Designing a nanobody against a bacterial glutaredoxin

The nanobody in this post covers a patch of helices and loops on a bacterial glutaredoxin, a surface that mixes charged, polar and hydrophobic side chains. Every structure and effect on binding described here is computed by a prediction model, with nothing measured in a laboratory.

The target sequence: MSEIRQALEQAIEDNKICLFVKGTKEMPRCGFSASVIEIFKQLDVPFTCVDILADPRLRPELVSISQWPTTPQIFLNGEFIGGGDIIREMFANGELRPMVEQALAS

The starting nanobody: EVQLVESGGGLVQPGGSLTLSCAASGFTSSDIIMAWYRQAPGKKRELVAGVLEDGGTFYMDSVKGRFTISRDNAKNSVYLQMNSLRAEDTAVYYCAAWEDDESRAAYWGQGTLVTVSS

This is the structural model for those sequences.
């Protein structure tokens, strides 16, 4: 298992809410990343962002974990739950908050 | 208007080789993401290999060293060279494509069947 794979799996395991985005929580570098970060800020819960632009090896390894090639990617309690479009849809229809609250409670 | 056309599936013996191709048309961008997924009977669809918009390739561990993906940028086409085929590679292989890294949804082809059997 590569050092990059191990680091990604550690981040997913150590954080109940782990967002893989372009840029940082404070300075997102793309619109989908910014919108997902804003959604989680509105939920008012602790969450972690990992900047996949920090190392070009991160994105291919993340794809092998999630089996999905686009960014952002959202993990709750170690499970890939979707990309930006899925998260925005779940937020709009009220499904995201209960799911996030359940993940935090376990 | 967007179309993905797969070809190259068939029956092959264990240890054999096969080349799948997928031609994409109708996209407005020249730097699309293209990938192969497969689905065996009774199993969920799984990623096999692909090419990112910047040309970077990725492979699942089960196919590394046996499968090679390549892209013809002029045709927006990808080719999956499958060598050392095994019975567990038997599946319907689907081409998928995304307009860019932030694309909302994938476009999917109809699939091409690969059967590895003696």
């Amino acid at each position: 298992m590569s050092e990059i794979r191990q680091a990604l799996e550690q981040a997913i395991e150590d954080n109940k809410i782990c967002l893989f985005v372009k840029g940082t929580k404070e300075m997102p570098r793309c619109g989908f990343s910014a919108s997902v970060i804003e959604i989680f800020k509105q939920l008012d819960v602790p969450f972690t962002c990992v900047d996949i632009l920090a190392d070009p090896r991160l994105r291919p390894e993340l794809v092998s974990i999630s089996q999905w090639p686009t960014t952002p990617q959202i993990f709750l309690n170690g499970e890939f739950i979707g990309g930006g479009d899925i998260i925005r849809e779940m937020f709009a229809n009220g499904e995201l908050r209960p799911m996030v609250e359940q993940a935090l409670a376990s | 208007e967007v179309q993905l056309v797969e070809s190259g599936g068939g029956l092959v013996q264990p240890g054999g080789s096969l080349t799948l191709s997928c031609a994409a048309s109708g996209f407005t961008s020249s730097d699309i993401i293209m990938a192969w997924y497969r689905q065996a009977p009774g199993k969920k669809r799984e990623l096999v290999a692909g090419v990112l918009e910047d040309g970077g390739t990725f492979y699942m561990d089960s196919v590394k060293g046996r499968f090679t993906i390549s892209r013809d940028n002029a045709k927006n086409s990808v080719y999956l060279q499958m060598n050392s085929l095994r019975a567990e590679d038997t599946a319907v292989y689907y081409c998928a494509a995304w307009e860019d890294d932030e694309s909302r949804a994938a476009y999917w082809g109809q699939g091409t069947l690969v059967t590895v059997s003696s």

Numbering runs sequentially along each chain and follows no antibody scheme. Target residues are marked as such, and all others belong to the nanobody. Each trial is compared with the working design, the best variant up to that point.

What does F58Y do in CDR2? Predicted affinity stays about the same, and the mutation is not kept. Either ring rests against target V63, which suggests there is room for the added hydroxyl. Framework residue M60 loses touch with target S64 and Q67, at no evident net cost.

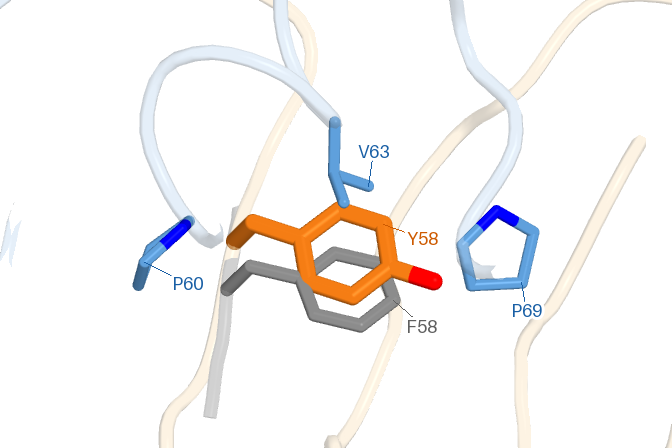
F58Y beside target P60, V63 and P69, with the old side chain in gray, the new one in orange and target residues in blue. Dashes in these pictures mark polar contacts in a single prediction; the discussion ignores those that don't recur across predictions.

How does the CDR3 pair S103K/A106F fare? Predicted affinity decreases, so the starting sequence remains the working design. Neither original residue has a steady contact with the target, and both replacements are much bulkier. The variant cannot be placed on the target with confidence, so contacts offer no explanation.

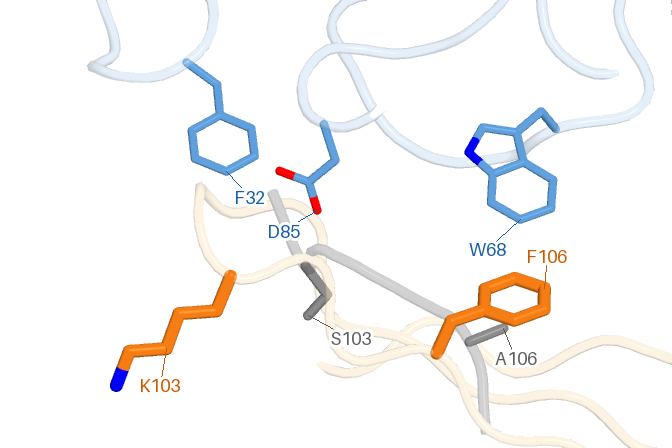
S103K/A106F laid onto the earlier design's pose, with target F32, W68 and D85.

What happens with L52F/D101G? Predicted affinity increases greatly, and this becomes the working design. In CDR2, L52 touches only target R59, whereas the broader F52 ring also lies against target P60 and V63. In CDR3, D101 gives up salt bridges to target K22 and R59 and hydrogen bonds to target T71, leaving a glycine that only grazes the surface. Meanwhile E53 gains a salt bridge to target K22, although Y37 loses its hydrogen bond to target Q67.

Wider hydrophobic contact and a more flexible loop could both help, but this trial cannot divide the credit between the mutations.

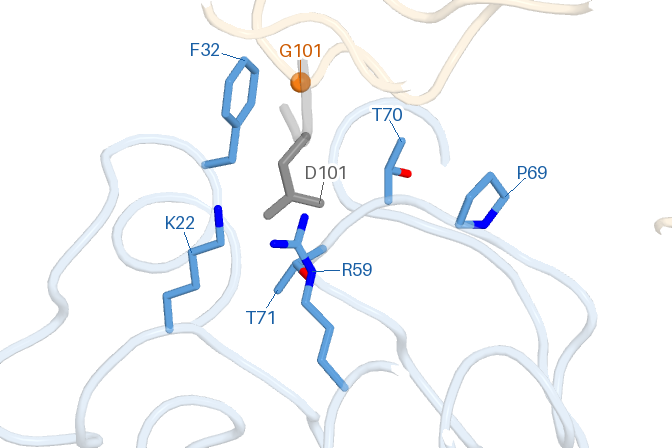
D101G among target K22, F32, R59, P69, T70 and T71.

What is the effect of E53Q in CDR2? There is a large decrease in predicted affinity, and E53 stays. The glutamate forms salt bridges with target K22 and R59, while glutamine holds no lasting contact. The side chains are nearly the same size, so the missing charge is the likely cause. A new bridge from D31 to target K22 does not make up for it.

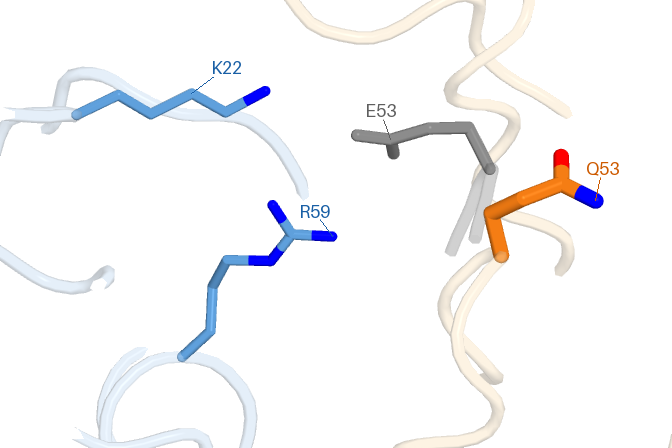
E53Q with target K22 and R59.

How about E102R, a charge reversal in CDR3? Predicted affinity increases, and the mutation is carried forward. E102 sits close to target D85, one negative charge beside another. Arginine forms a salt bridge with that aspartate, leans on target F32 and hydrogen bonds through its backbone to target T70. Trading repulsion for attraction plausibly outweighs the nearby positive charge of target R88. In the framework, D61 also gains a hydrogen bond to target S64.

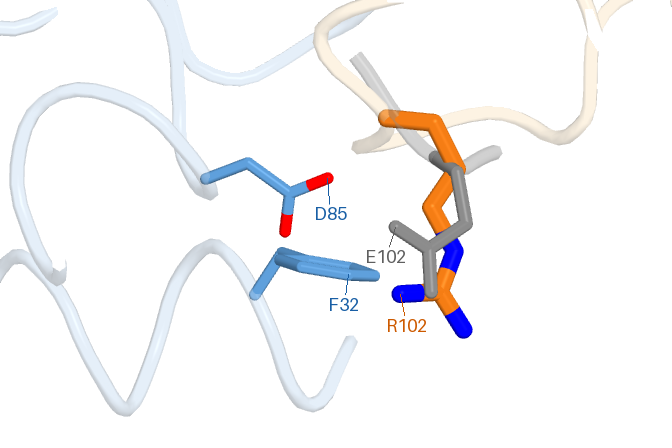
E102R with target F32 and D85.

What comes of S29V in CDR1? It brings an increase in predicted affinity and joins the working design. Neither serine nor valine makes a steady contact with the target here, so the contacts leave the gain unexplained.

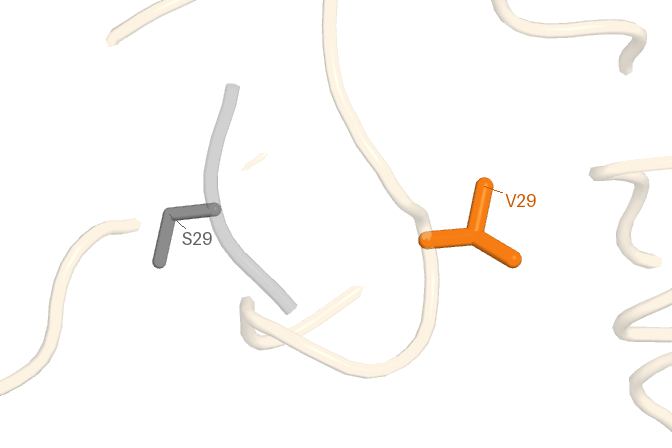
S29V with the old binder laid onto the new pose and no target residue close enough to draw.

What does F52L/F58I do to CDR2? Predicted affinity decreases sharply, and both phenylalanines stay. Leucine at 52 still meets target R59 but no longer reaches target P60 and V63, while isoleucine at 58 keeps touching both. The framework also loses its links from D61 to target S64 and from K64 to target E61. The smaller side chains probably cover this patch less well, though their separate effects are unknown.

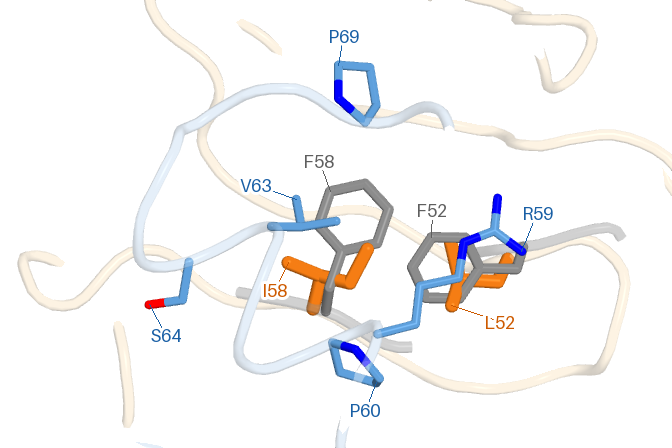
F52L/F58I against target R59, P60, V63, S64 and P69.

And W98Y in CDR3? Predicted affinity is essentially unchanged, so W98 is retained. Tryptophan lies against target W68, P69 and T70, and tyrosine keeps the latter two, while D54 picks up a salt bridge to target R59. A smaller aromatic ring appears able to do much the same job.

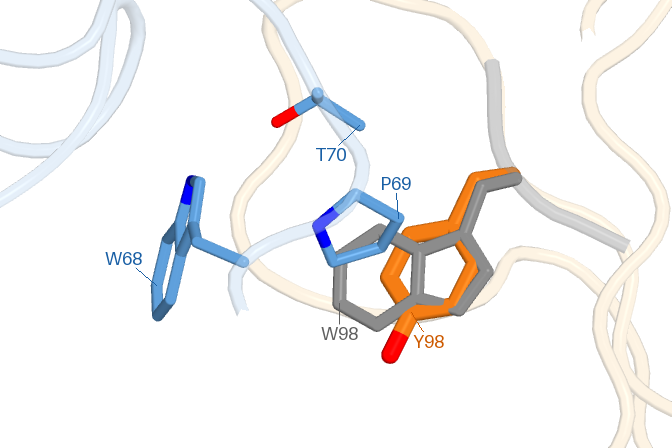
W98Y beside target W68, P69 and T70.

How does the design respond to F58E? The decrease in predicted affinity is large, and the mutation is dropped. Like phenylalanine, glutamate touches target P60 and V63, but it brings a charge to a nonpolar patch, where shedding water is likely to be costly. Nearby M60 also comes away from target V63, S64 and Q67.

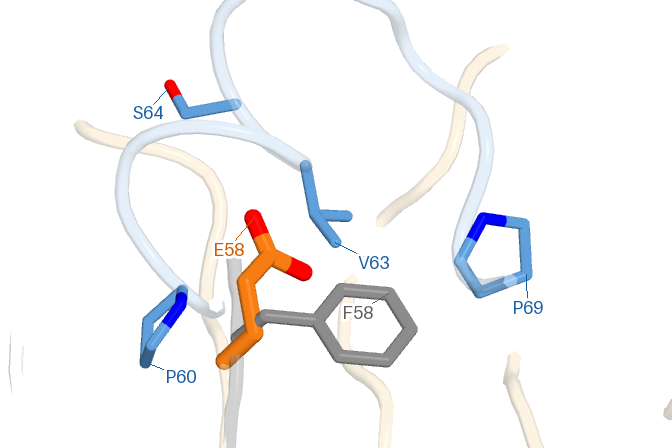
F58E with target P60, V63, S64 and P69.

What follows from F58V/G101W? Predicted affinity decreases greatly, and neither mutation is kept. Valine still meets target P60 and V63. In the working design, G101 now makes backbone-to-backbone hydrogen bonds with target T71 and D85, and tryptophan replaces these with packing against target F32 and D85. A bulky side chain may hold the loop's backbone away, but losing the ring at 58 could also account for the result.

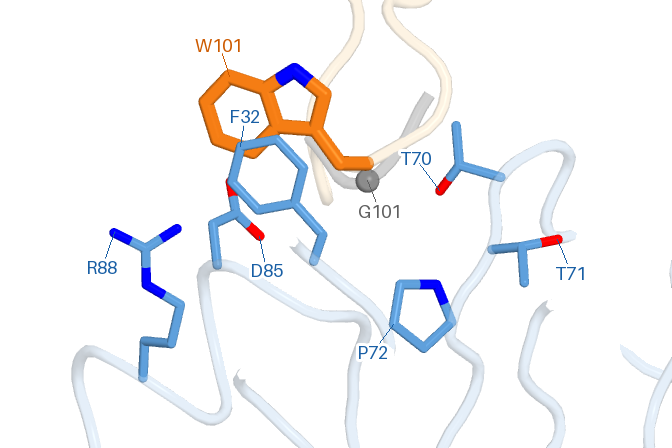
G101W among target F32, T70, T71, P72, D85 and R88.

What about Y59H in CDR2? Predicted affinity holds steady, and the working design stays as it is. Tyrosine only brushes target S64, while the histidine variant makes a backbone hydrogen bond to it. An extra bond in a model does not always bring a gain.

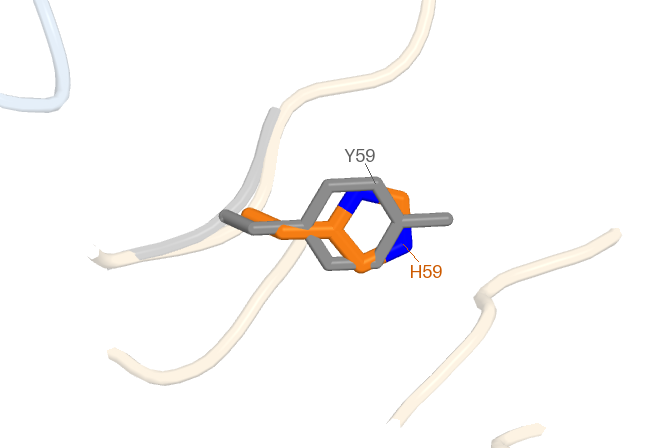
Y59H, with no target residue close enough to draw.

Where does I33V/D100N lead? Predicted affinity decreases, and the pair is set aside. In CDR1, I33 rests on target P69 and T70, which the shorter valine scarcely reaches. In CDR3, D100 forms salt bridges with target K22 and R59, touches target T70 and hydrogen bonds to the backbone of target T71. Neutral asparagine keeps none of this and merely skims target F32. Either loss could matter.

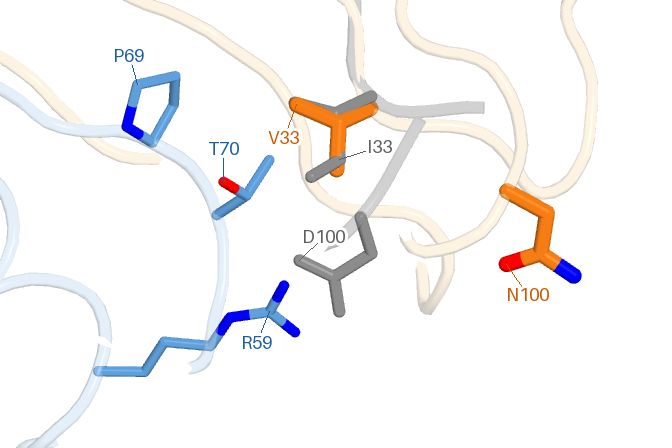
I33V/D100N with the old binder laid onto the new pose, near target R59, P69 and T70.

What does D100Q do by itself? It decreases predicted affinity, so D100 remains. Glutamine settles against target F32, giving up the salt bridges to target K22 and R59 and the hydrogen bond to target T71. D54 gains a bridge to target R59 without recovering the loss. Both neutral amides tried at 100 leave the basic pair, which suggests that negative charge holds this position in place.

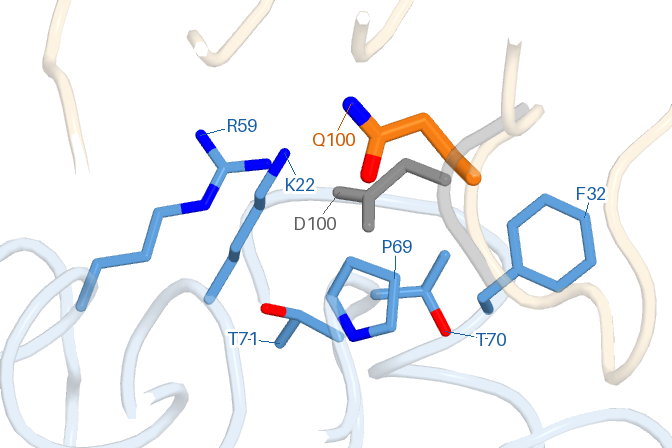
D100Q with target K22, F32, R59, P69, T70 and T71.

How does Y59L compare? Predicted affinity hardly moves, and tyrosine is kept. Leucine has the same glancing contact with target S64, so the aromatic ring seems to add little to the interface.

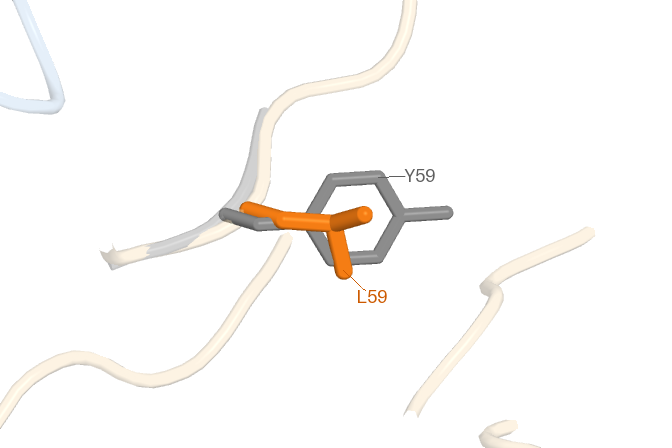
Y59L, with no target residue within drawing distance.

And if the mutation is Y59A? Predicted affinity is again about level, and the working design is unchanged. Alanine also just skims target S64, and D61 loses its hydrogen bond to that serine without a clear penalty. Side chain size at 59 appears to matter little.

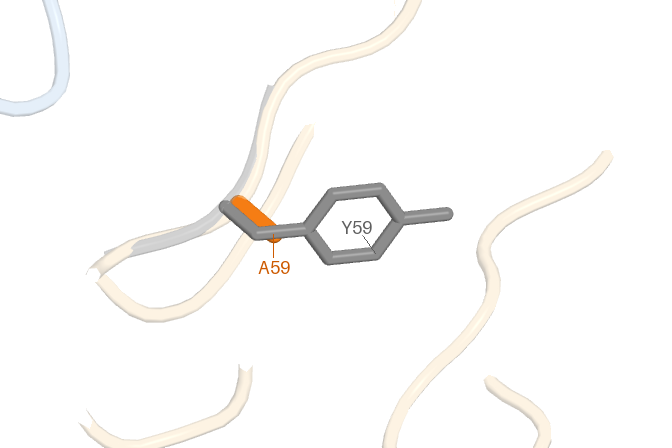
Y59A, with no target residue near enough to show.

What happens when CDR3 takes E99L? There is no real change in predicted affinity, and E99 stays. Both residues make only faint contact with target T70. Unlike its neighbor D100, this acid has no salt bridge to the target, which may be why its charge is dispensable.

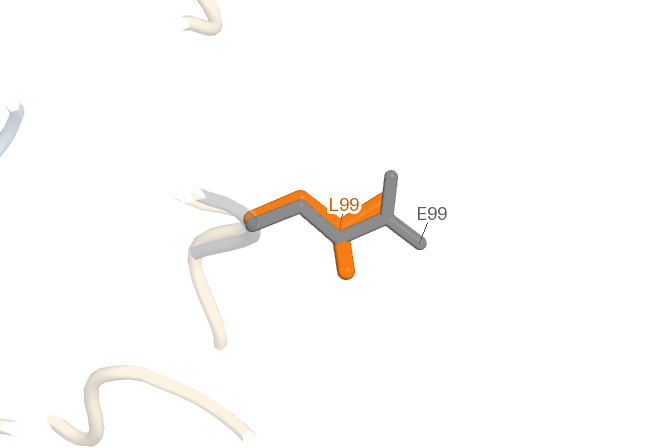
E99L, with no target residue close enough to draw.

What is the result of F58Q? Predicted affinity decreases steeply, and F58 is retained. Glutamine still touches target P60 and V63 and adds a hydrogen bond to target S64, while the backbones of L47 and Y59 gain bonds to the target too. However, M60 leaves target V63 and D61 loses its bond to target S64. Since glutamine is neutral, charge alone cannot explain the losses at 58. Only tyrosine substitutes without penalty, pointing to a preference for an aromatic ring.

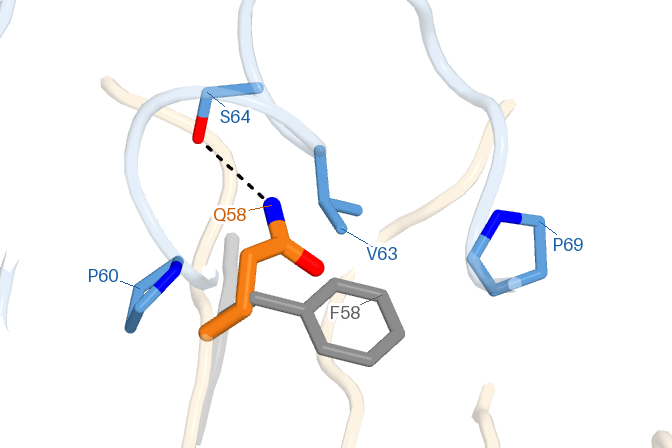
F58Q beside target P60, V63, S64 and P69.

How does R102E/A106G play out in CDR3? Predicted affinity shows a large decrease, and the pair is discarded. Glutamate keeps the backbone hydrogen bond to target T70 but loses arginine's contact with target F32, and neither residue at 106 has a steady target contact. The result fits the earlier gain from E102R, although R102 no longer shows its salt bridge to target D85 in the working design. Glycine at 106 might also loosen the loop.

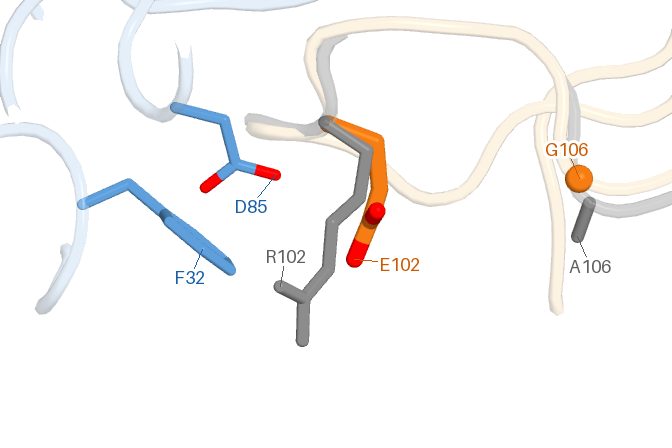
R102E/A106G with target F32 and D85.

The best design overall carries S29V/L52F/D101G/E102R. Its predicted affinity is far higher than that of the start, and its interface is modelled with confidence.

Its sequence: EVQLVESGGGLVQPGGSLTLSCAASGFTVSDIIMAWYRQAPGKKRELVAGVFEDGGTFYMDSVKGRFTISRDNAKNSVYLQMNSLRAEDTAVYYCAAWEDGRSRAAYWGQGTLVTVSS

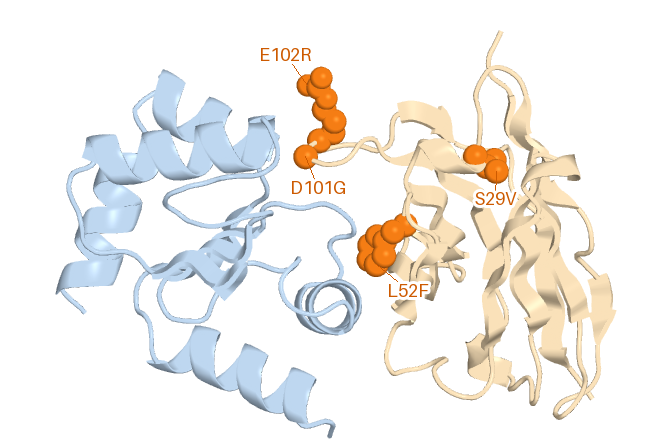
The whole final complex, with the target in pale blue, the nanobody in pale orange and the side chains that differ from the start as orange spheres.

Against this target, the predictions favor aromatic rings at nanobody positions 52 and 58, covering target P60 and V63, with M60 alongside. They favor acidic side chains at 53 and 100, facing the basic patch of target K22 and R59. Over target P69 and T70, they place hydrophobic I33 and an aromatic residue at 98, where tryptophan and tyrosine do about equally well.

In CDR3, the favored design has glycine at 101, whose backbone pairs with target T71 and D85, and arginine at 102 against target F32. The case for F52 and G101 rests on paired mutations and is less certain. Valine is favored at 29 for no visible reason, while 59 and 99 tolerate the changes tried. The predictions argue against neutralizing 53 or 100, replacing the ring at 58 with a polar or charged chain, and putting an acid at 102 near target D85. More tentatively, they also argue against added bulk at 101, 103 and 106.